Mutating a minibinder against an Oliverunavirus protein

The target was a putative signal peptide protein from Oliverunavirus.

Target sequence: MKFIIALIIGVLYAGNVTAQNQYVSTDNYGGLVHQYIEAAEILEEFQTLVVFDKACVSACTIYLSTEYTFPKCMKKGTIFGFHKPRFTKDTKVKDQNYLDLMIRAMWNSYPQPIKDYLTIHGWPEGNKYTIMLDKDMEGVLPYC

Starting binder sequence: MRPPYSPRYNEIPDRGFLRVLRRNGVTDPAEQAYFFDVQEEHQDPDDPDSATSRVLRELGLIP

Folding the sequences together gives this model.
């Protein structure tokens, strides 16, 4: 838009040099692992603040990766659900080497408190989840 | 306002997947090419509800 409004809004943007874009992840039940990796790379490029709200399940938990430095916080009451990546019924090519890579990549990306929790409570396959409540996540994320 | 999409932004996902491969021990170029080929079979670049599309839209980089 030519209304960068670089002059008038530029004064506002200059005053907000430390201001960051924000992305609200709300009721997020995951999807394709590689798409979440791609999304995380974009969030990293722009140092976008990620706000977790209500639920962050499955592939959404990629945003918790220690490989990324974008800022993140959680709303009170947000739940986090973890299970191993799996083929969906819509997956055309069920390449086990690719799935094993995604499982390995996802595990290696998690902060240690999450790994400790999943070691104790399980990191299930299929339709089951290990749930961490916001109170369980206090060693990982600040509240917004 | 930033342009909706640029060559640099289009390249971010490819650099990201390559970084994931390297961090997870996939450093041989032939093996990397194999995983890029398999990744393409799992993509849906036209999915408006993809995680990638939702982030790009929220950041104002696509409509």
């Amino acid at each position: 838009m030519k209304f960068i409004i670089a002059l008038i809004i530029g004064v506002l943007y200059a005053g907000n040099v430390t201001a960051q874009n924000q992305y609200v992840s709300t009721d997020n039940y995951g999807g394709l692992v590689h798409q979440y990796i791609e999304a995380a790379e974009i969030l990293e490029e722009f140092q976008t603040l990620v706000v977790f709200d209500k639920a962050c399940v499955s592939a959404c938990t990629i945003y918790l990766s220690t490989e990324y430095t974008f800022p993140k916080c959680m709303k009170k009451g947000t739940i986090f659900g973890f299970h191993k990546p799996r083929f969906t019924k819509d997956t055309k090519v069920k390449d086990q080497n690719y799935l094993d890579l995604m499982i390995r990549a996802m595990w290696n990306s998690y902060p240690q408190p999450i790994k400790d929790y999943l070691t104790i409570h399980g990191w299930p396959e299929g339709n089951k989840y290990t749930i961490m409540l916001d109170k369980d996540m206090e060693g990982v994320l600040p509240y917004c | 306002m930033r342009p909706p999409y640029s060559p640099r932004y289009n390249e971010i996902p490819d650099r990201g997947f390559l970084r994931v491969l390297r961090r997870n021990g996939v450093t041989d170029p032939a093996e990397q090419a194999y995983f890029f080929d398999v990744q393409e079979e799992h993509q849906d670049p036209d999915d408006p509800d993809s995680a990638t599309s939702r982030v790009l839209r929220e950041l104002g980089l696509i409509p």

All structures and binding effects described here were computed, not measured.

The first variant carried Q39Y in the binder's second helix, where the glutamine rested against target H34. The calculation had no real preference, so the starting design remained the incumbent, the best design so far. The tyrosine also lay against target H34. Elsewhere, binder Y34 gained a hydrogen bond to target N97 while the first helix lost contacts with target E45 and F46, changes that may have offset each other.

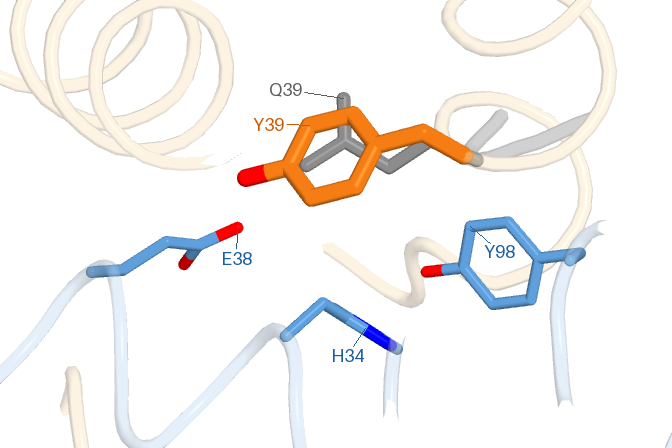
Q39Y near target H34, E38 and Y98, with the old side chain in gray, the new one in orange and target residues in blue. Throughout, dashed lines are the polar contacts of just the one model drawn; only those that persist from model to model count as bonds in the text.

The next variant combined F35G, V38I and L61R. In the second helix, F35 had packed against target N97, Y98 and L101, and V38 against target D95 and Y98; L61, in the closing loop, had touched target F46. The calculation strongly disfavored the set and could not place the binder reliably. Glycine removes an aromatic ring and tends to destabilize helices, which made F35G a plausible cause, though it was not tested alone.

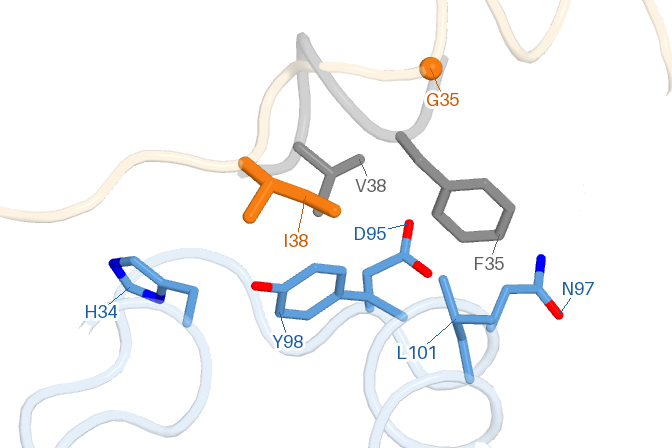
V38I and F35G, laid onto the incumbent's pose, with target H34, D95, N97, Y98 and L101.

R19F replaced a first-helix arginine that formed a salt bridge with target E41. This mutation was disfavored. No trustworthy pose emerged, so the new contacts were unknown, but phenylalanine cannot form a salt bridge, and losing the charge pair was a likely reason.

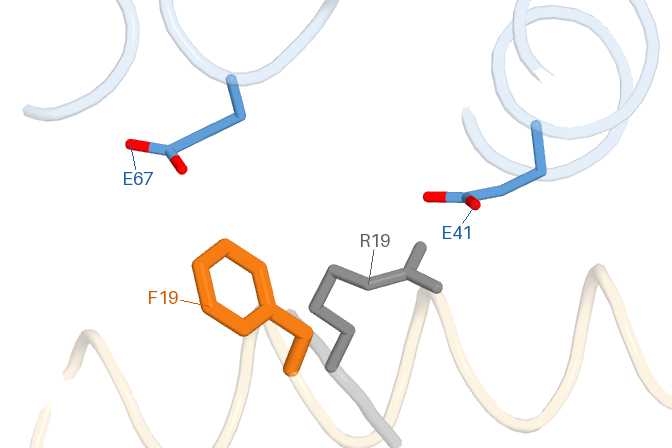
R19F with target E41 and E67.

Also in the first helix, P13M changed a proline that lay against target E38. The calculation strongly favored it, and the variant became the incumbent. Methionine kept that contact and reached target I42 as well. Binder Y9 also met target I42, and binder R2 and Q43 gained polar contacts with target E38, although R15 lost its salt bridge to target E45. The longer nonpolar side chain probably covered the hydrophobic surface better, and removing proline may have eased the helix backbone.

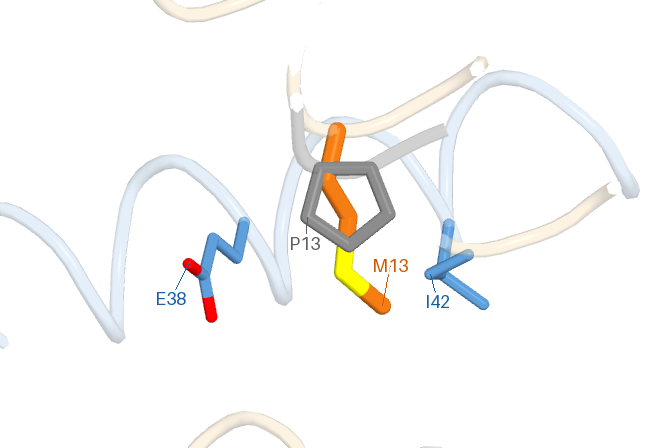
P13M beside target E38 and I42.

On that background, E41A shortened a glutamate in the binder's second helix that only grazed target V93. The variant was favored, and E41A joined P13M in the incumbent. Alanine made only glancing contact with target K92 and V93, but neighboring binder H42 regained packing against target V93 that had been lost with P13M. The benefit may have been indirect, since alanine suits a helix and takes a negative charge away from a target surface rich in acidic residues.

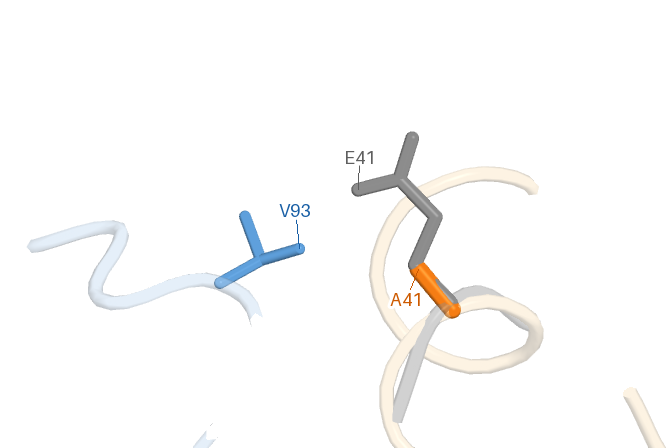
Binder mutation E41A next to target V93.

I12H put histidine in place of a first-helix isoleucine that nestled among target E41, I42 and E45. It was disfavored by a wide margin. Histidine still touched target I42 and hydrogen-bonded to target E45, but binder Y9 lost its packing on target I42 and F46, and R2 its salt bridge to target E38. New polar contacts apparently could not repay the disruption of a nonpolar cluster.

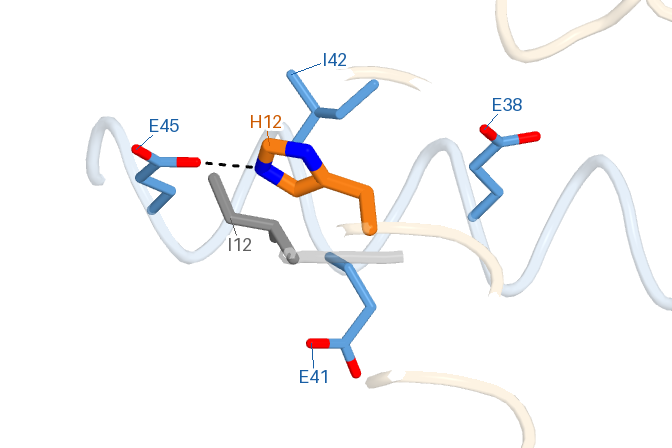
I12H among target E38, E41, I42 and E45.

E40L altered a second-helix glutamate that had no lasting contact with the target. The calculation was indifferent, and the incumbent stood. Leucine found no partner either, although binder R23 picked up a hydrogen bond to target T66. This position probably lay too far from the interface for its chemistry to matter much.

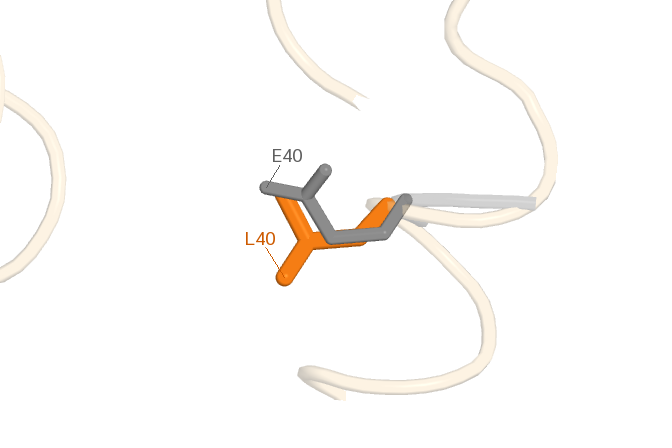
E40L on the binder, with no target residue near enough to be drawn.

V38I was then tried alone, at the valine that touched target D95 and Y98. It was neither favored nor disfavored, and valine stayed. Isoleucine met the same residues, so its extra carbon seemed to fit without adding much. This suggested that F35G or L61R had been responsible for the poor showing of the earlier triple mutant.

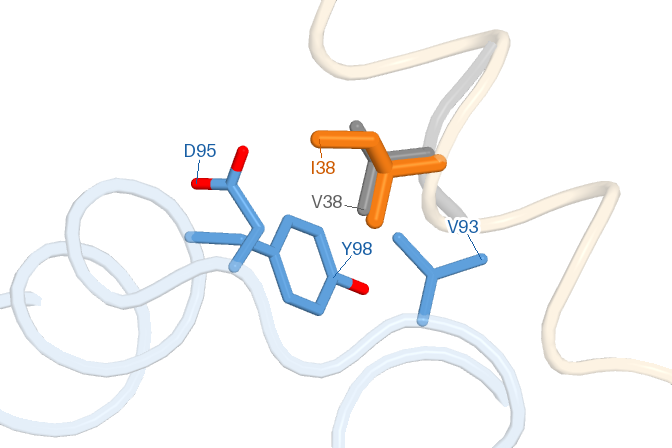
V38I with target V93, D95 and Y98.

In the loop after the second helix, Q43N shortened a glutamine that hydrogen-bonded to target H34 and E38. The variant came out about level with the incumbent and was not kept. Asparagine held on to target H34 but no longer reached target E38, implying that the latter bond contributed little here.

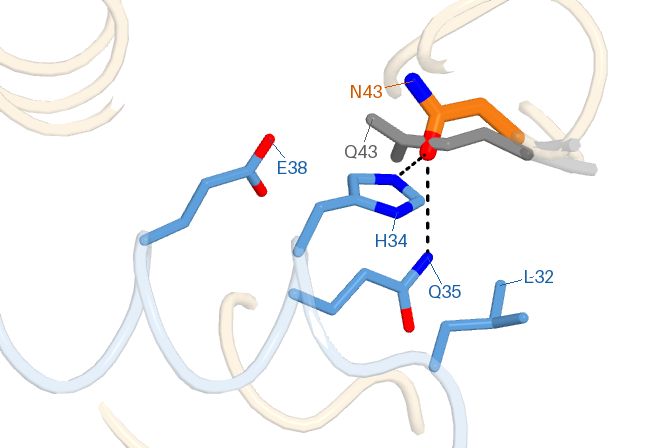
Q43N near target L32, H34, Q35 and E38.

M13A, Q39M and D46G came together. M13 had contacted target E38 and I42, Q39 lay against target H34 and Y98, and loop residue D46 had no persistent partner. The calculation disfavored the combination. Alanine at 13 lost target I42, while methionine at 39 kept the glutamine's partners and glycine at 46 stayed out of the interface. That fitted the idea that position 13 benefits from reaching target I42, though the other mutations could have contributed.

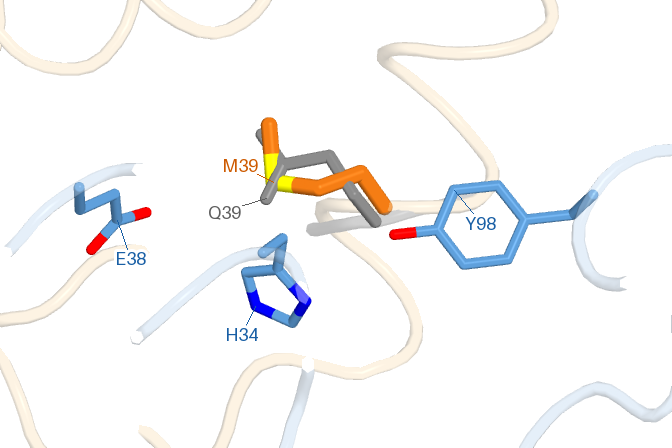
Q39M with target H34, E38 and Y98.

Another variant joined R8N in the first helix with V55A and E58Q in the third. R8 had formed a salt bridge with target E45, V55 had sat among target Y23, A39, I42 and L43, and E58 had leaned on target Y23. This set was disfavored. Asparagine made no stable contact, alanine retained only target A39, and glutamine still touched target Y23. The broken charge pair, the underfilled hydrophobic pocket or both could have explained the result.

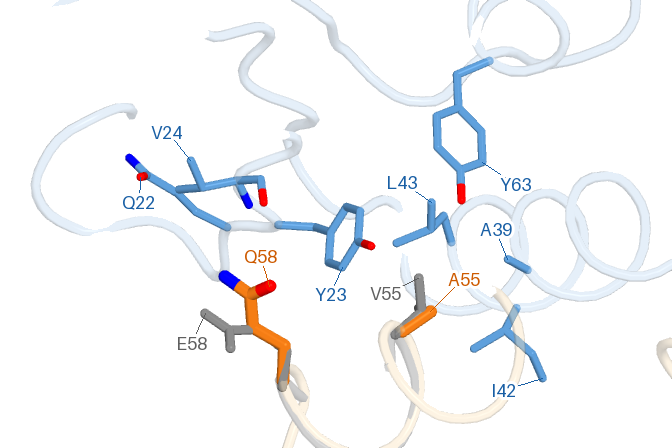
V55A and E58Q with nearby target residues, including Y23, A39, I42 and L43.

I12L, L21F and E58I changed the isoleucine lying on target E41, I42 and E45, a first-helix leucine on target L101, and the glutamate on target Y23. Together they were disfavored by the calculation. The new residues at 21 and 58 kept the old partners, but leucine at 12 touched only target E45, and binder F17 shifted from target M102 toward target H34, I37 and E38. As with I12H, isoleucine's particular shape may have been missed, although this variant did not isolate it.

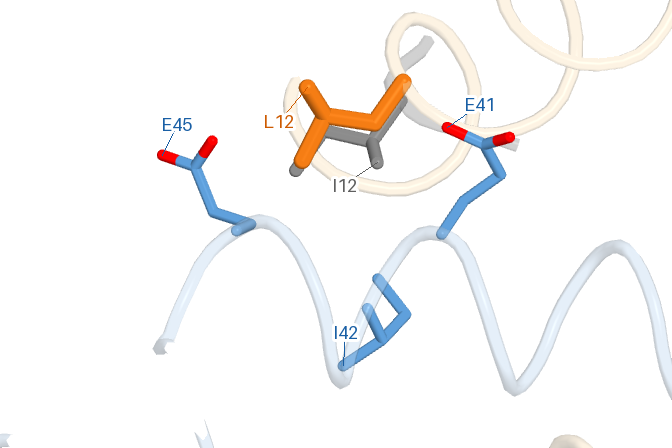
I12L beside target E41, I42 and E45.

In the third helix, T52W replaced a threonine that hydrogen-bonded to target E38 and to the backbone of target Q35. The calculation heavily disfavored it. Tryptophan spread over target Q35, E38 and A39 and kept a bond to E38, but lost the threonine's backbone bond, and binder Q43 stopped packing on target H34. The site seemed to suit a small hydroxyl-bearing residue better than a bulky ring.

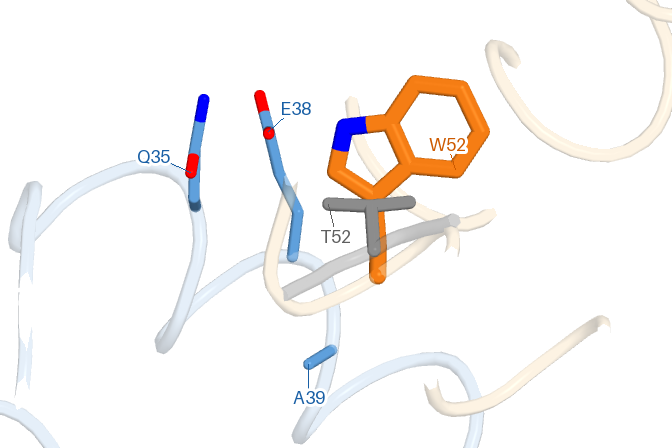
T52W against target Q35, E38 and A39.

R23Y exchanged a first-helix arginine that both packed against target E67 and formed a salt bridge with it. The variant was disfavored. Tyrosine preserved the packing without the charge pair, and binder F17 and Y34 lost packing on target M102 and D95, respectively. Taken with R19F, this suggested that the acidic side of the target prefers positive partners to aromatic ones.

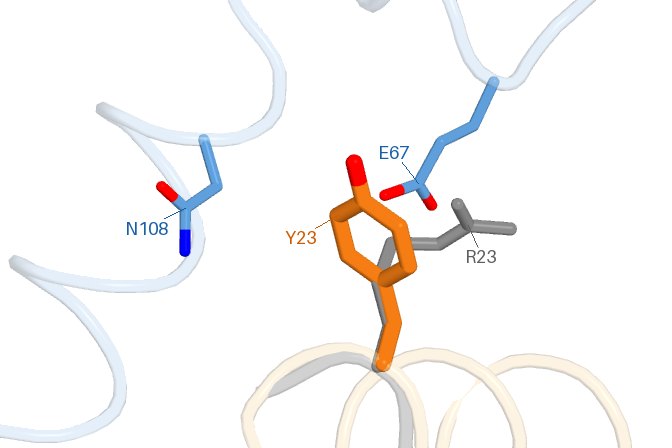
Binder mutation R23Y near target E67 and N108.

T52H returned to the threonine bonded to target E38 and the target Q35 backbone. The calculation disfavored histidine relative to the incumbent. Like tryptophan, it touched target Q35, E38 and A39 and bonded to E38 while giving up the backbone bond. With different rings showing the same pattern, threonine's compact, well-placed hydroxyl looked more valuable than broader contact.

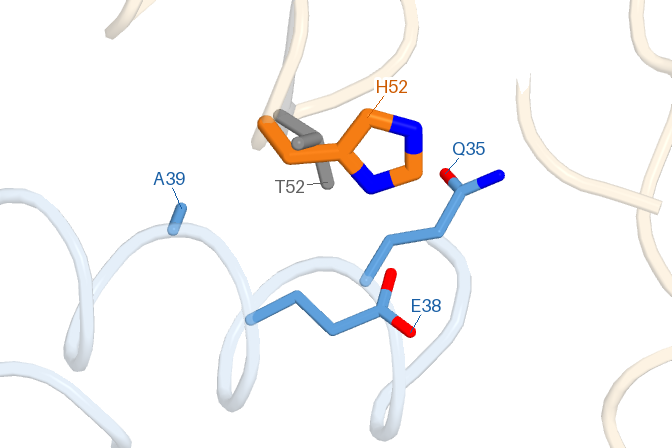
T52H against target Q35, E38 and A39.

L56M changed a third-helix leucine that rested on target I42. It made no appreciable difference to the calculation, so leucine was retained. Methionine touched the same residue, while binder I12 lost contact with target I42 and F17 with target M102. The position appeared to tolerate another nonpolar side chain of similar size.

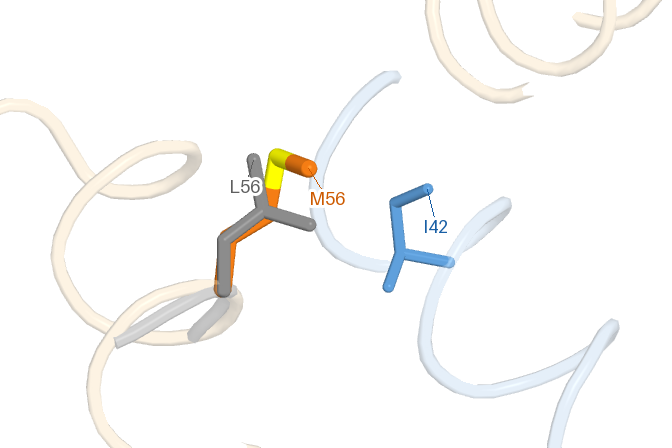
L56M next to target I42.

V38I, Q39Y and Q43R were introduced together. In the incumbent, V38 touched target D95 and Y98, Q39 touched target H34 and Y98, and Q43 hydrogen-bonded to target H34 and E38. The calculation favored this variant, and all three mutations passed into the new incumbent. Isoleucine added contact with target V93, tyrosine lay across target H34, I37 and E38, and arginine formed a salt bridge with target E38, which binder R2 relinquished. Binder H42 left target Y98 and gained contacts with target Q35 and T91.

V38I and Q39Y had each been neutral alone, the latter in the starting design. The gain could therefore have come from the arginine or from the mutations acting jointly; without a variant carrying only Q43R, these explanations could not be separated.

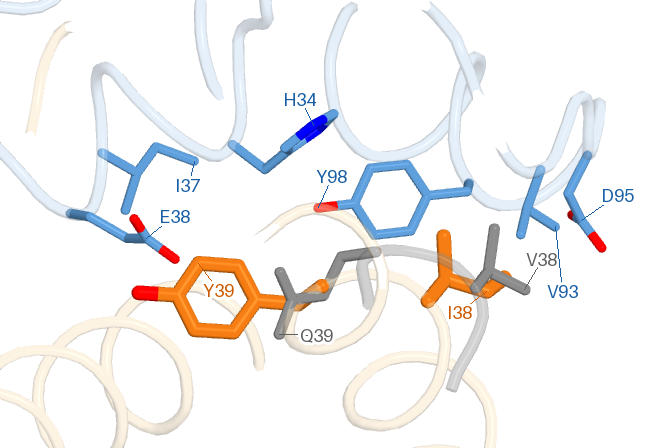
Q39Y and V38I with target H34, I37, E38, V93, D95 and Y98.

L59K placed a lysine in the third helix, where leucine touched target T48. The calculation leaned neither way, and the incumbent was unchanged. Lysine hydrogen-bonded to target N21 and T48 and packed against target F46. Those bonds may have only just repaid the cost of drawing a charged group partly out of water.

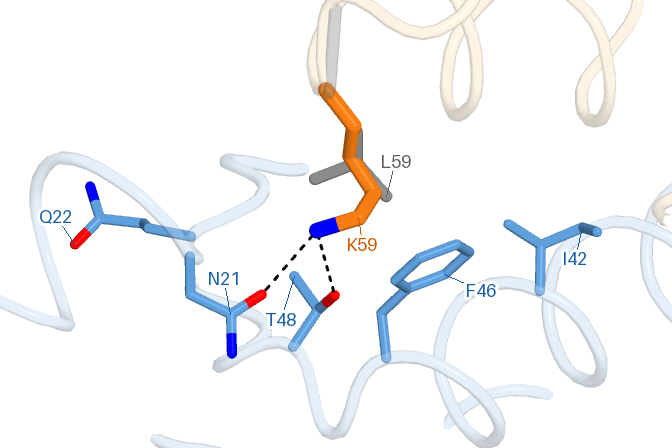
L59K near target N21, Q22, I42, F46 and T48.

The best design overall carried P13M, V38I, Q39Y, E41A and Q43R. The calculation strongly favored it over the starting design and predicted its interface with confidence.

Final binder sequence: MRPPYSPRYNEIMDRGFLRVLRRNGVTDPAEQAYFFDIYEAHRDPDDPDSATSRVLRELGLIP

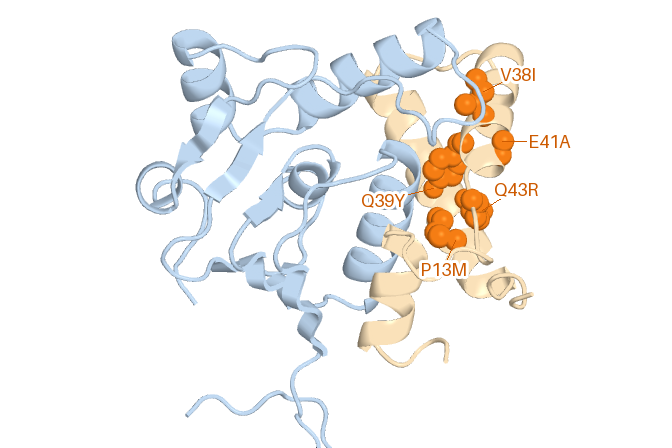
The whole final complex, with the target in pale blue, the binder in pale orange and the side chains that differ from the start as orange spheres.

Against this target, the predictions favored a binder that covered the area around target I42 with well-fitted hydrophobic side chains. Isoleucine at binder position 12 and methionine at 13 had the most direct support, with Y9, V55 and L56 completing the modelled cluster. A second patch, around target V93, Y98 and L101, was covered by binder F17, F35, I38 and H42, though their individual contributions were not established.

Around these patches, the predictions favored positive charges facing the target's glutamates: binder R19 with target E41 and binder R23 with target E67. The pairings of binder R8 with target E45 and binder R43 with target E38 fitted the same pattern, but were tested only alongside other mutations. Position 52 did best with a small threonine bonded to the target Q35 backbone, and binder position 41 with alanine in place of glutamate. I38, Y39 and R43 were favored as a group.

The predictions argued against aromatic replacements for binder R19 and R23, rings at position 52 and histidine at 12. Less directly, they also argued against trimming M13, F35 or V55 to very small residues. Added contacts alone did not ensure better predicted binding; the favored designs extended the interface while keeping its central hydrophobic packing and polar anchors in place.